# Designing a nanobody against a Nautiliaceae dinitrogenase iron-molybdenum cofactor biosynthesis domain-containing protein

Target sequence: MKIAFPTNNKKTIAQHIGLSKGFLIVDTDTNEKIYLENPVMKEVQEKHIKLNGDCGEHGLGTGRVVPPMLKEAGVDAFVGREFGEGMLGNLEYVGIKTIVTDETDIDSFIKNFKI

Starting nanobody, numbered sequentially along the chain: QVQLQESGGGLVQAGGSLRLSCAASGGTSSIGAMAWFRQAPGKAREFAAGISRTGGNTDYEDSVKGRFTISRDNAKNTMYLQMNSLKPEDTAVYYCAAQSKRNDYIYRGTSVYRYWGKGTQVTVSS

Predicted complex (target, then binder):
Amino acid sequence: MKIAFPTNNKKTIAQHIGLSKGFLIVDTDTNEKIYLENPVMKEVQEKHIKLNGDCGEHGLGTGRVVPPMLKEAGVDAFVGREFGEGMLGNLEYVGIKTIVTDETDIDSFIKNFKI
Amino acid sequence: QVQLQESGGGLVQAGGSLRLSCAASGGTSSIGAMAWFRQAPGKAREFAAGISRTGGNTDYEDSVKGRFTISRDNAKNTMYLQMNSLKPEDTAVYYCAAQSKRNDYIYRGTSVYRYWGKGTQVTVSS
């Protein structure tokens, strides 16, 4: 099973999915870990795009870009602390299960998560 | 607001049996997976058994597997723990815990359970 986590440091689950630096994908069968950069945040940084209050995480288009990217990488489930409606809907549309957790530590989540 | 109430604890001789119940009330449609945790004196609260929202999946801590059976009756909003072949090491306060409806996965840590009962004492004498 491949589980994806939004993260800014590869250790903890980021609070805001749309603004995270990237995604850690853990294969629970092999213990292999793959890190994918958030292409939306990379583009924002490289192109010097200014973020204003109207275009916060909801206006970045992460909810359209990231779910297909994760599906192509073979992700089965995406774990977050909260989900915006657009992100939730697009993850479910591509067949990625969404999991809400109050856990903050990725290794603890993997250790304790069953089924 | 969901409320959980345990019952069925007590004093029992080693080798005996007890059945714990956890009755849920107040917005029970918002409940997902549920679990029993236990806390022995001077120890951390530890996972004993868990059950998915529908009851289709269960998980047990190794020391209770084969002796304890978790079940739930969603029509009665009640979870059960049948404890057989009890040992003195099973002496603990047993807590009922529940996740929100979105969290229908079994989790052995305490950090994801939103709702908790006050606990029921189980004492197993030798």

All structures and binding outcomes described here were computed, and none was tested by experiment.

## The CDR3 loop

The first mutant carried V112→R in CDR3 of the nanobody and was predicted to underperform the starting design, which served as the template. The mutation replaced a small, branched hydrophobic side chain with a long cationic one. Neither design could be placed reliably on the target, so the decline could not be traced to any contact.

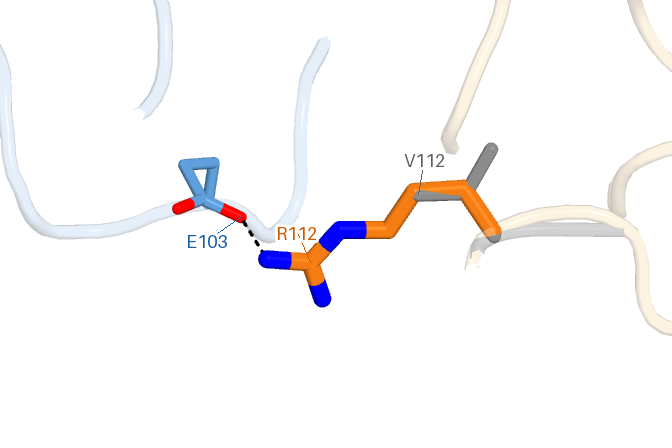
V112→R near target E103, with the old binder laid onto the new pose, the old side chain in gray, the new one in orange and target residues in blue. In every panel, a dashed line is a polar contact in that particular model; the description keeps to bonds found in a majority of the models.

The mutation I106→F probably left the nanobody binding less tightly as well. Phenylalanine preserved the hydrophobic character of this CDR3 position but was larger and flatter than isoleucine. The binding mode remained uncertain, and a poorer fit of the ring was only a conjecture.

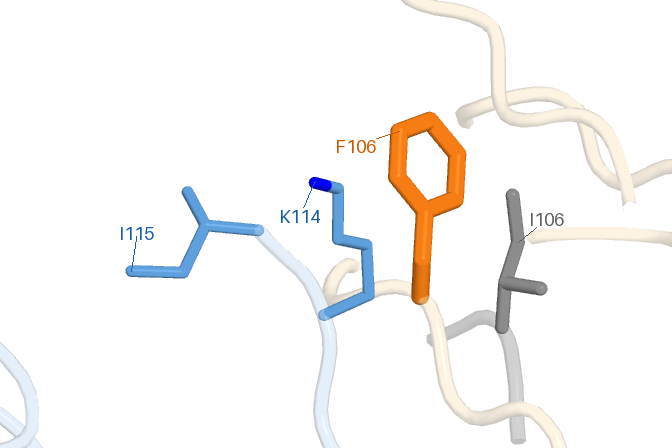
I106→F, shown with target K114 and I115.

When S111→E was introduced, the predicted affinity fell. A short, neutral hydroxyl side chain in CDR3 had given way to a longer acidic one, which is costly to shield from water without a suitable partner. With no dependable model of the complex, the cause stayed unresolved.

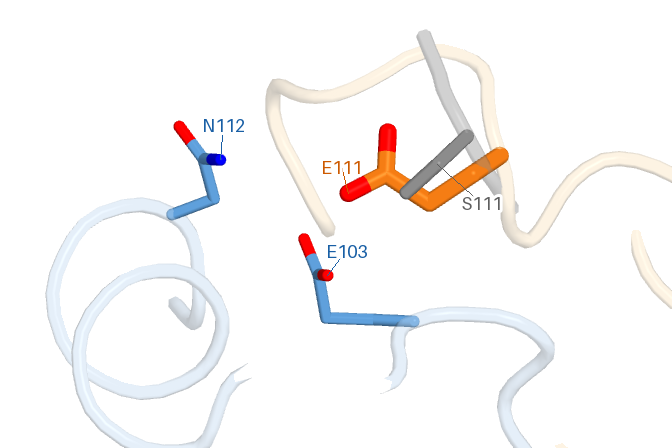
S111→E, shown with target E103 and N112.

N103→L appeared to hurt the modelled binding. Leucine is close to asparagine in size, but its side chain cannot form hydrogen bonds. Whether that mattered at this CDR3 position was unclear, since the nanobody again found no settled orientation.

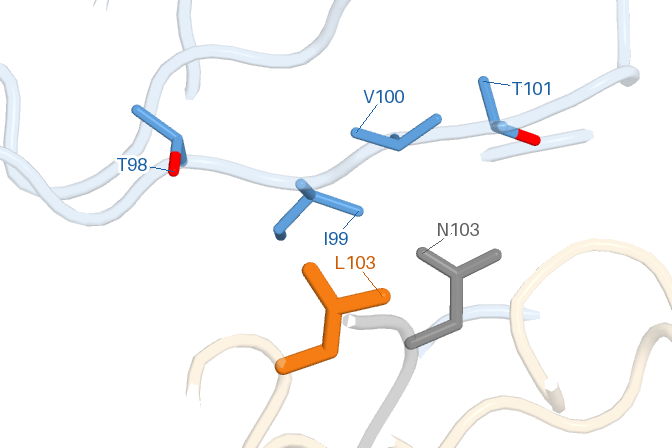
N103→L beside target T98, I99, V100 and T101.

With Y105→W included, the nanobody was expected to fall short of the template. Tryptophan kept an aromatic group in CDR3 while adding bulk and removing the phenolic hydroxyl. The complex was still too uncertain to explain the result, and the starting sequence remained the template.

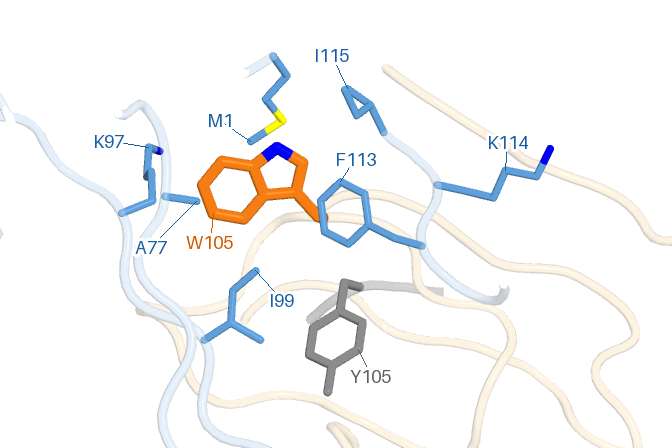
Y105→W, with target residues including M1, K97, I99, F113 and I115.

## CDR2 and CDR1

D59→Y, in CDR2, probably left the nanobody binding more tightly. Whereas the aspartate design had no well-defined placement, this mutant adopted one, with the new tyrosine resting against target K114. An aromatic ring offers a broad surface to the aliphatic part of a lysine, which may have helped to anchor the nanobody better than a short carboxylate could. The mutation was carried forward into the template.

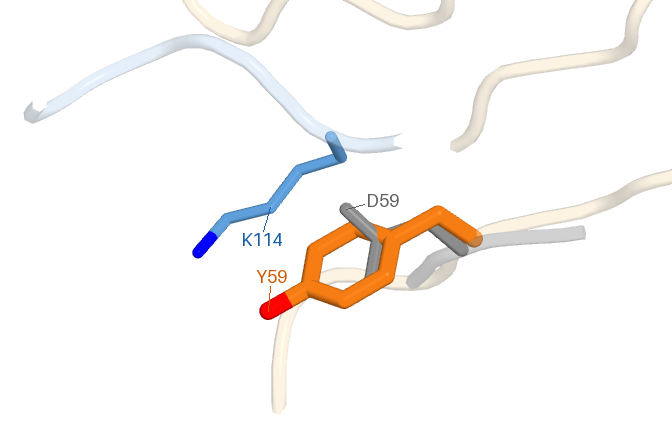
D59→Y, shown with target K114.

When I31→T was placed in CDR1, the predicted affinity held about level. Neither isoleucine nor threonine made persistent contact with the target, which plausibly explained why a change in polarity mattered so little. The template kept I31.

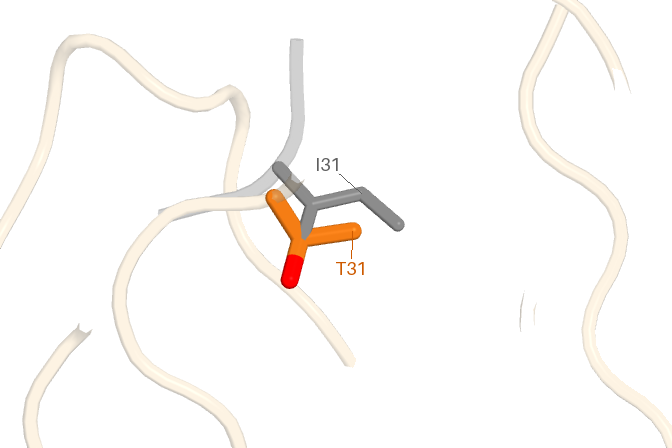
I31→T, with the old binder laid onto the new pose and no target residue close enough to be drawn.

## The centre of CDR3

Y107→D appeared to hurt the predicted binding severely. In the template, nanobody Y107 lay against target F109, N112 and F113, and formed hydrogen bonds with target E103 and the backbone of target S108. With aspartate, the complex could no longer be modelled reliably. A short, charged side chain was presumably unable to cover the phenylalanines, and it may also have been repelled by target E103. The mutation was discarded.

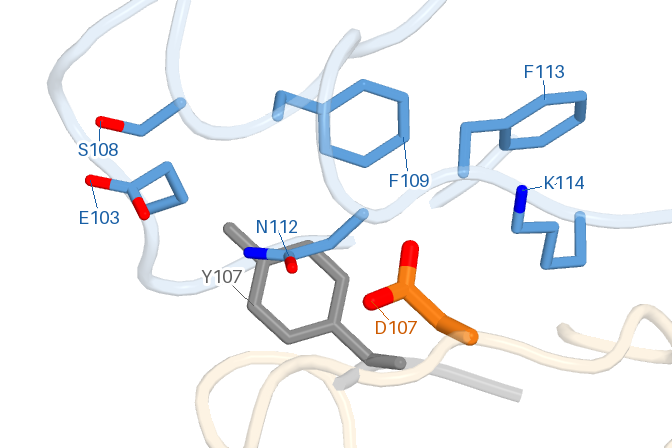
Y107→D, with target residues including E103, S108, F109, N112 and F113.

With R108→S included, the nanobody was predicted to outbind the template. The arginine had leaned against target N112 and K114, while its backbone formed a hydrogen bond with that of N112. Serine gave up the packing but retained the backbone pairing and added hydrogen bonds to the side chain and backbone of N112. Nearby, nanobody I106 gained a backbone hydrogen bond with target I115.

The small hydroxyl side chain seemed to suit close polar contact with the asparagine, and removing a positive charge beside target K114 may also have helped. This mutant became the template.

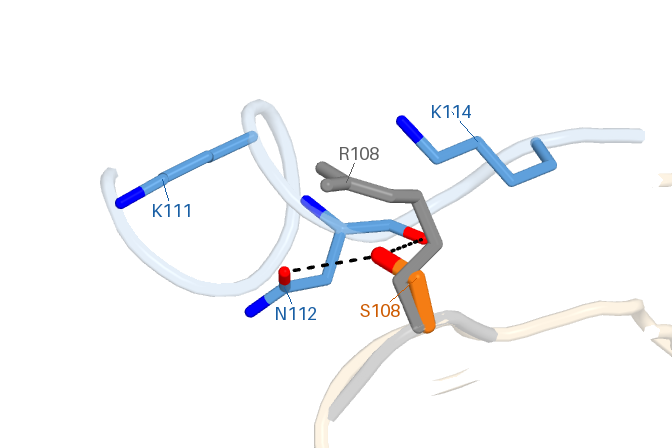
R108→S, shown with target K111, N112 and K114.

The mutation D104→E probably tightened binding further. The aspartate had made no lasting contact, whereas glutamate lay against target K97 and formed a salt bridge with it. The extra methylene group apparently brought the same charge within reach of the lysine.

Other contacts along the loop changed too. Nanobody R102 met target L88, and nanobody N103 settled against target I99 and formed a hydrogen bond with the backbone of V100. Nanobody Y105 lost its hydrogen bond to target T101 and its contact with F109, and the backbone bond between nanobody I106 and target I115 disappeared. The gain may therefore have reflected a reseating of the loop as well as the salt bridge. E104 was retained.

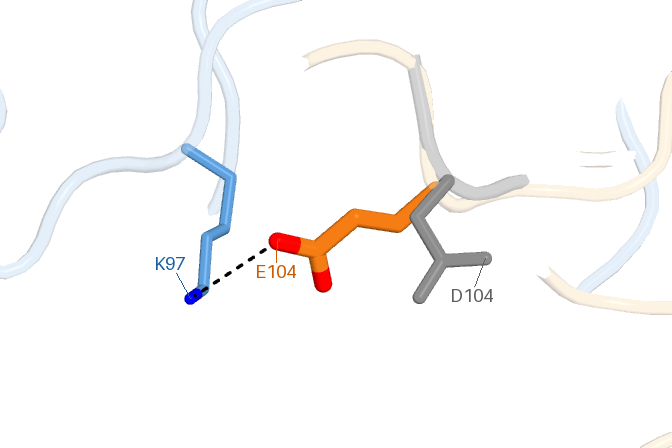
D104→E, shown with target K97 and with the old binder laid onto the new pose.

When Y105→I was introduced, the predicted affinity dropped sharply. The tyrosine had spanned target M1, K97, I99, F113 and I115, but isoleucine reached only I99 and F113. Nanobody E104 also stopped packing against target K97, although nanobody S108 gained contact with target K114.

Hydrophobicity alone was evidently insufficient, and the broad ring seemed necessary to cover this patch. Tryptophan had also fared worse, albeit in the poorly defined starting complex, which suggested a preference for the particular size and shape of tyrosine. The template kept Y105.

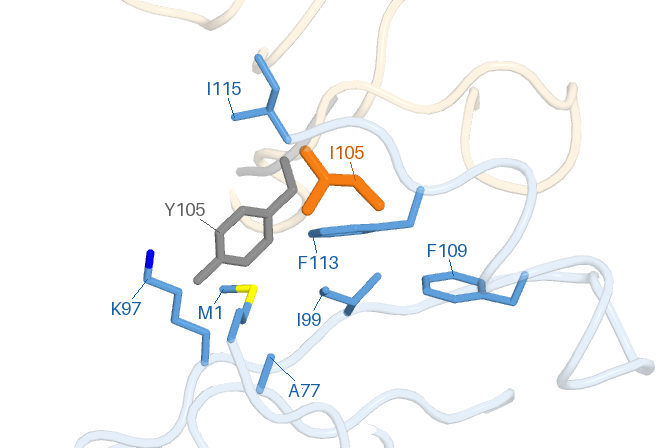
Y105→I, with target residues including M1, K97, I99, F113 and I115.

I106→D appeared to be highly damaging to the modelled binding. Nanobody I106 had nestled against target K114 and I115 while pairing with the backbone of K114, and the aspartate mutant lost any trustworthy placement. Despite the neighbouring lysine, this position seemed to need a nonpolar side chain. The earlier decline with phenylalanine hinted that shape mattered too, and isoleucine, whose branching favors an extended backbone, stayed in place.

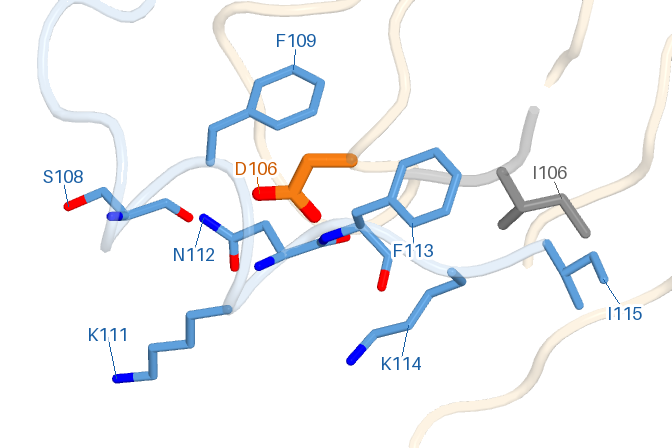
I106→D laid onto the earlier design's pose, with target residues including F113, K114 and I115.

With Y107→M included, the nanobody was predicted to outbind the template by a wide margin. By this stage the tyrosine no longer made its earlier hydrogen bonds and simply lay against target F109, N112 and F113. Methionine touched the same residues. Elsewhere, nanobody I106 regained its backbone bond with target I115, nanobody S108 came against target K114, and nanobody R114 formed a hydrogen bond with the backbone of target R81. Nanobody S111 lost a hydrogen bond to target T101 and its packing against D102.

The unchanged partners of position 107 did not in themselves explain so large a gain. A flexible, nonpolar side chain may have fitted the phenylalanines more comfortably and let the loop settle, a reading consistent with the poor result for aspartate. M107 entered the template.

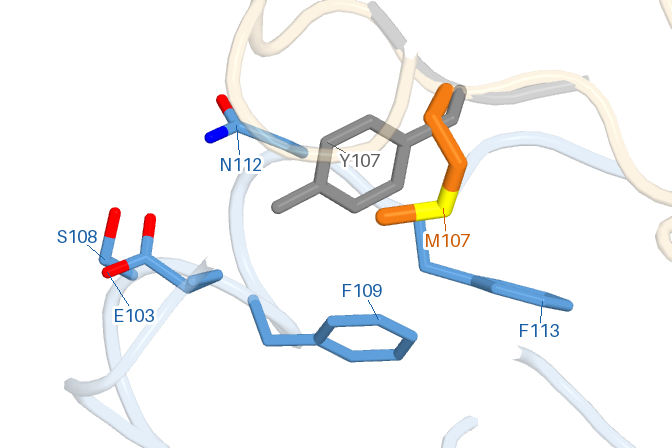
Y107→M, with target residues including F109, N112 and F113.

## The flanks of the interface

R114→S, late in CDR3, probably left the nanobody binding much less tightly. The arginine had formed a salt bridge with target D102 and a hydrogen bond with the backbone of target R81, despite lying near the like charge of that residue. Serine made no stable contact, and the backbone bond between nanobody S111 and target D102 was also lost. The reach and charge of arginine thus seemed to secure this end of the loop, outweighing any repulsion, and R114 was kept.

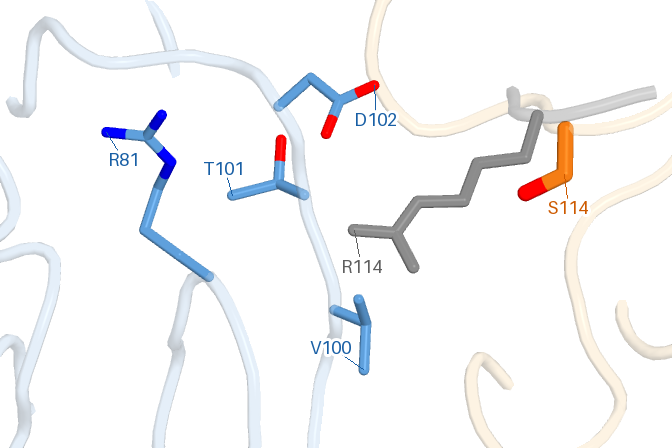
R114→S, shown with target R81, V100, T101 and D102.

When Y59→F was introduced in CDR2, the predicted affinity was essentially unchanged. Phenylalanine rested against target K114 as tyrosine had. The hydroxyl therefore appeared dispensable, and the advantage over the original aspartate most likely came from the ring. The template kept Y59.

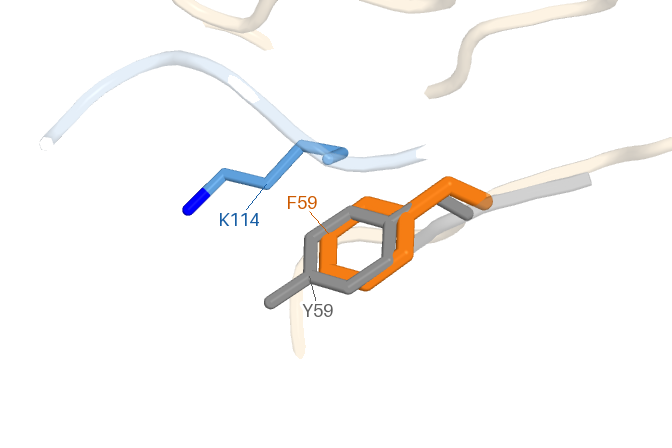
Y59→F, shown with target K114.

## The interface as a whole

The best design combined D59→Y/D104→E/Y107→M/R108→S. It was predicted to bind far better than the starting nanobody, and its interface was modelled with confidence.

Final sequence: QVQLQESGGGLVQAGGSLRLSCAASGGTSSIGAMAWFRQAPGKAREFAAGISRTGGNTYYEDSVKGRFTISRDNAKNTMYLQMNSLKPEDTAVYYCAAQSKRNEYIMSGTSVYRYWGKGTQVTVSS

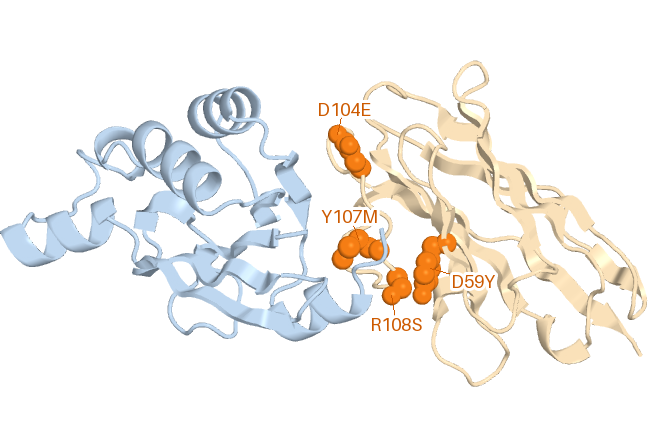
The whole final complex, with the target in pale blue, the nanobody in pale orange and the side chains that differ from the start as orange spheres.

The predictions favored an interface carried mainly by CDR3, whose backbone paired with target D102, N112, K114 and I115. At its nonpolar centre, they favored tyrosine at nanobody position 105 over the patch around target I99 and F113, isoleucine at 106 against target K114 and I115, and methionine at 107 against target F109 and F113. Around this centre, they favored glutamate at 104 to reach target K97, a small hydrogen-bonding residue at 108 beside target N112, and arginine at 114 for target D102. In CDR2, either tyrosine or phenylalanine at 59 suited target K114.

The changes to avoid, with the largest predicted losses, were aspartate at nanobody position 106 or 107 and shorter side chains at 105 or 114, as seen with isoleucine and serine respectively. Larger rings at 105 and 106, leucine at 103 and charged residues at 111 and 112 were also disfavored, although these were tried only before the complex had a reliable structure.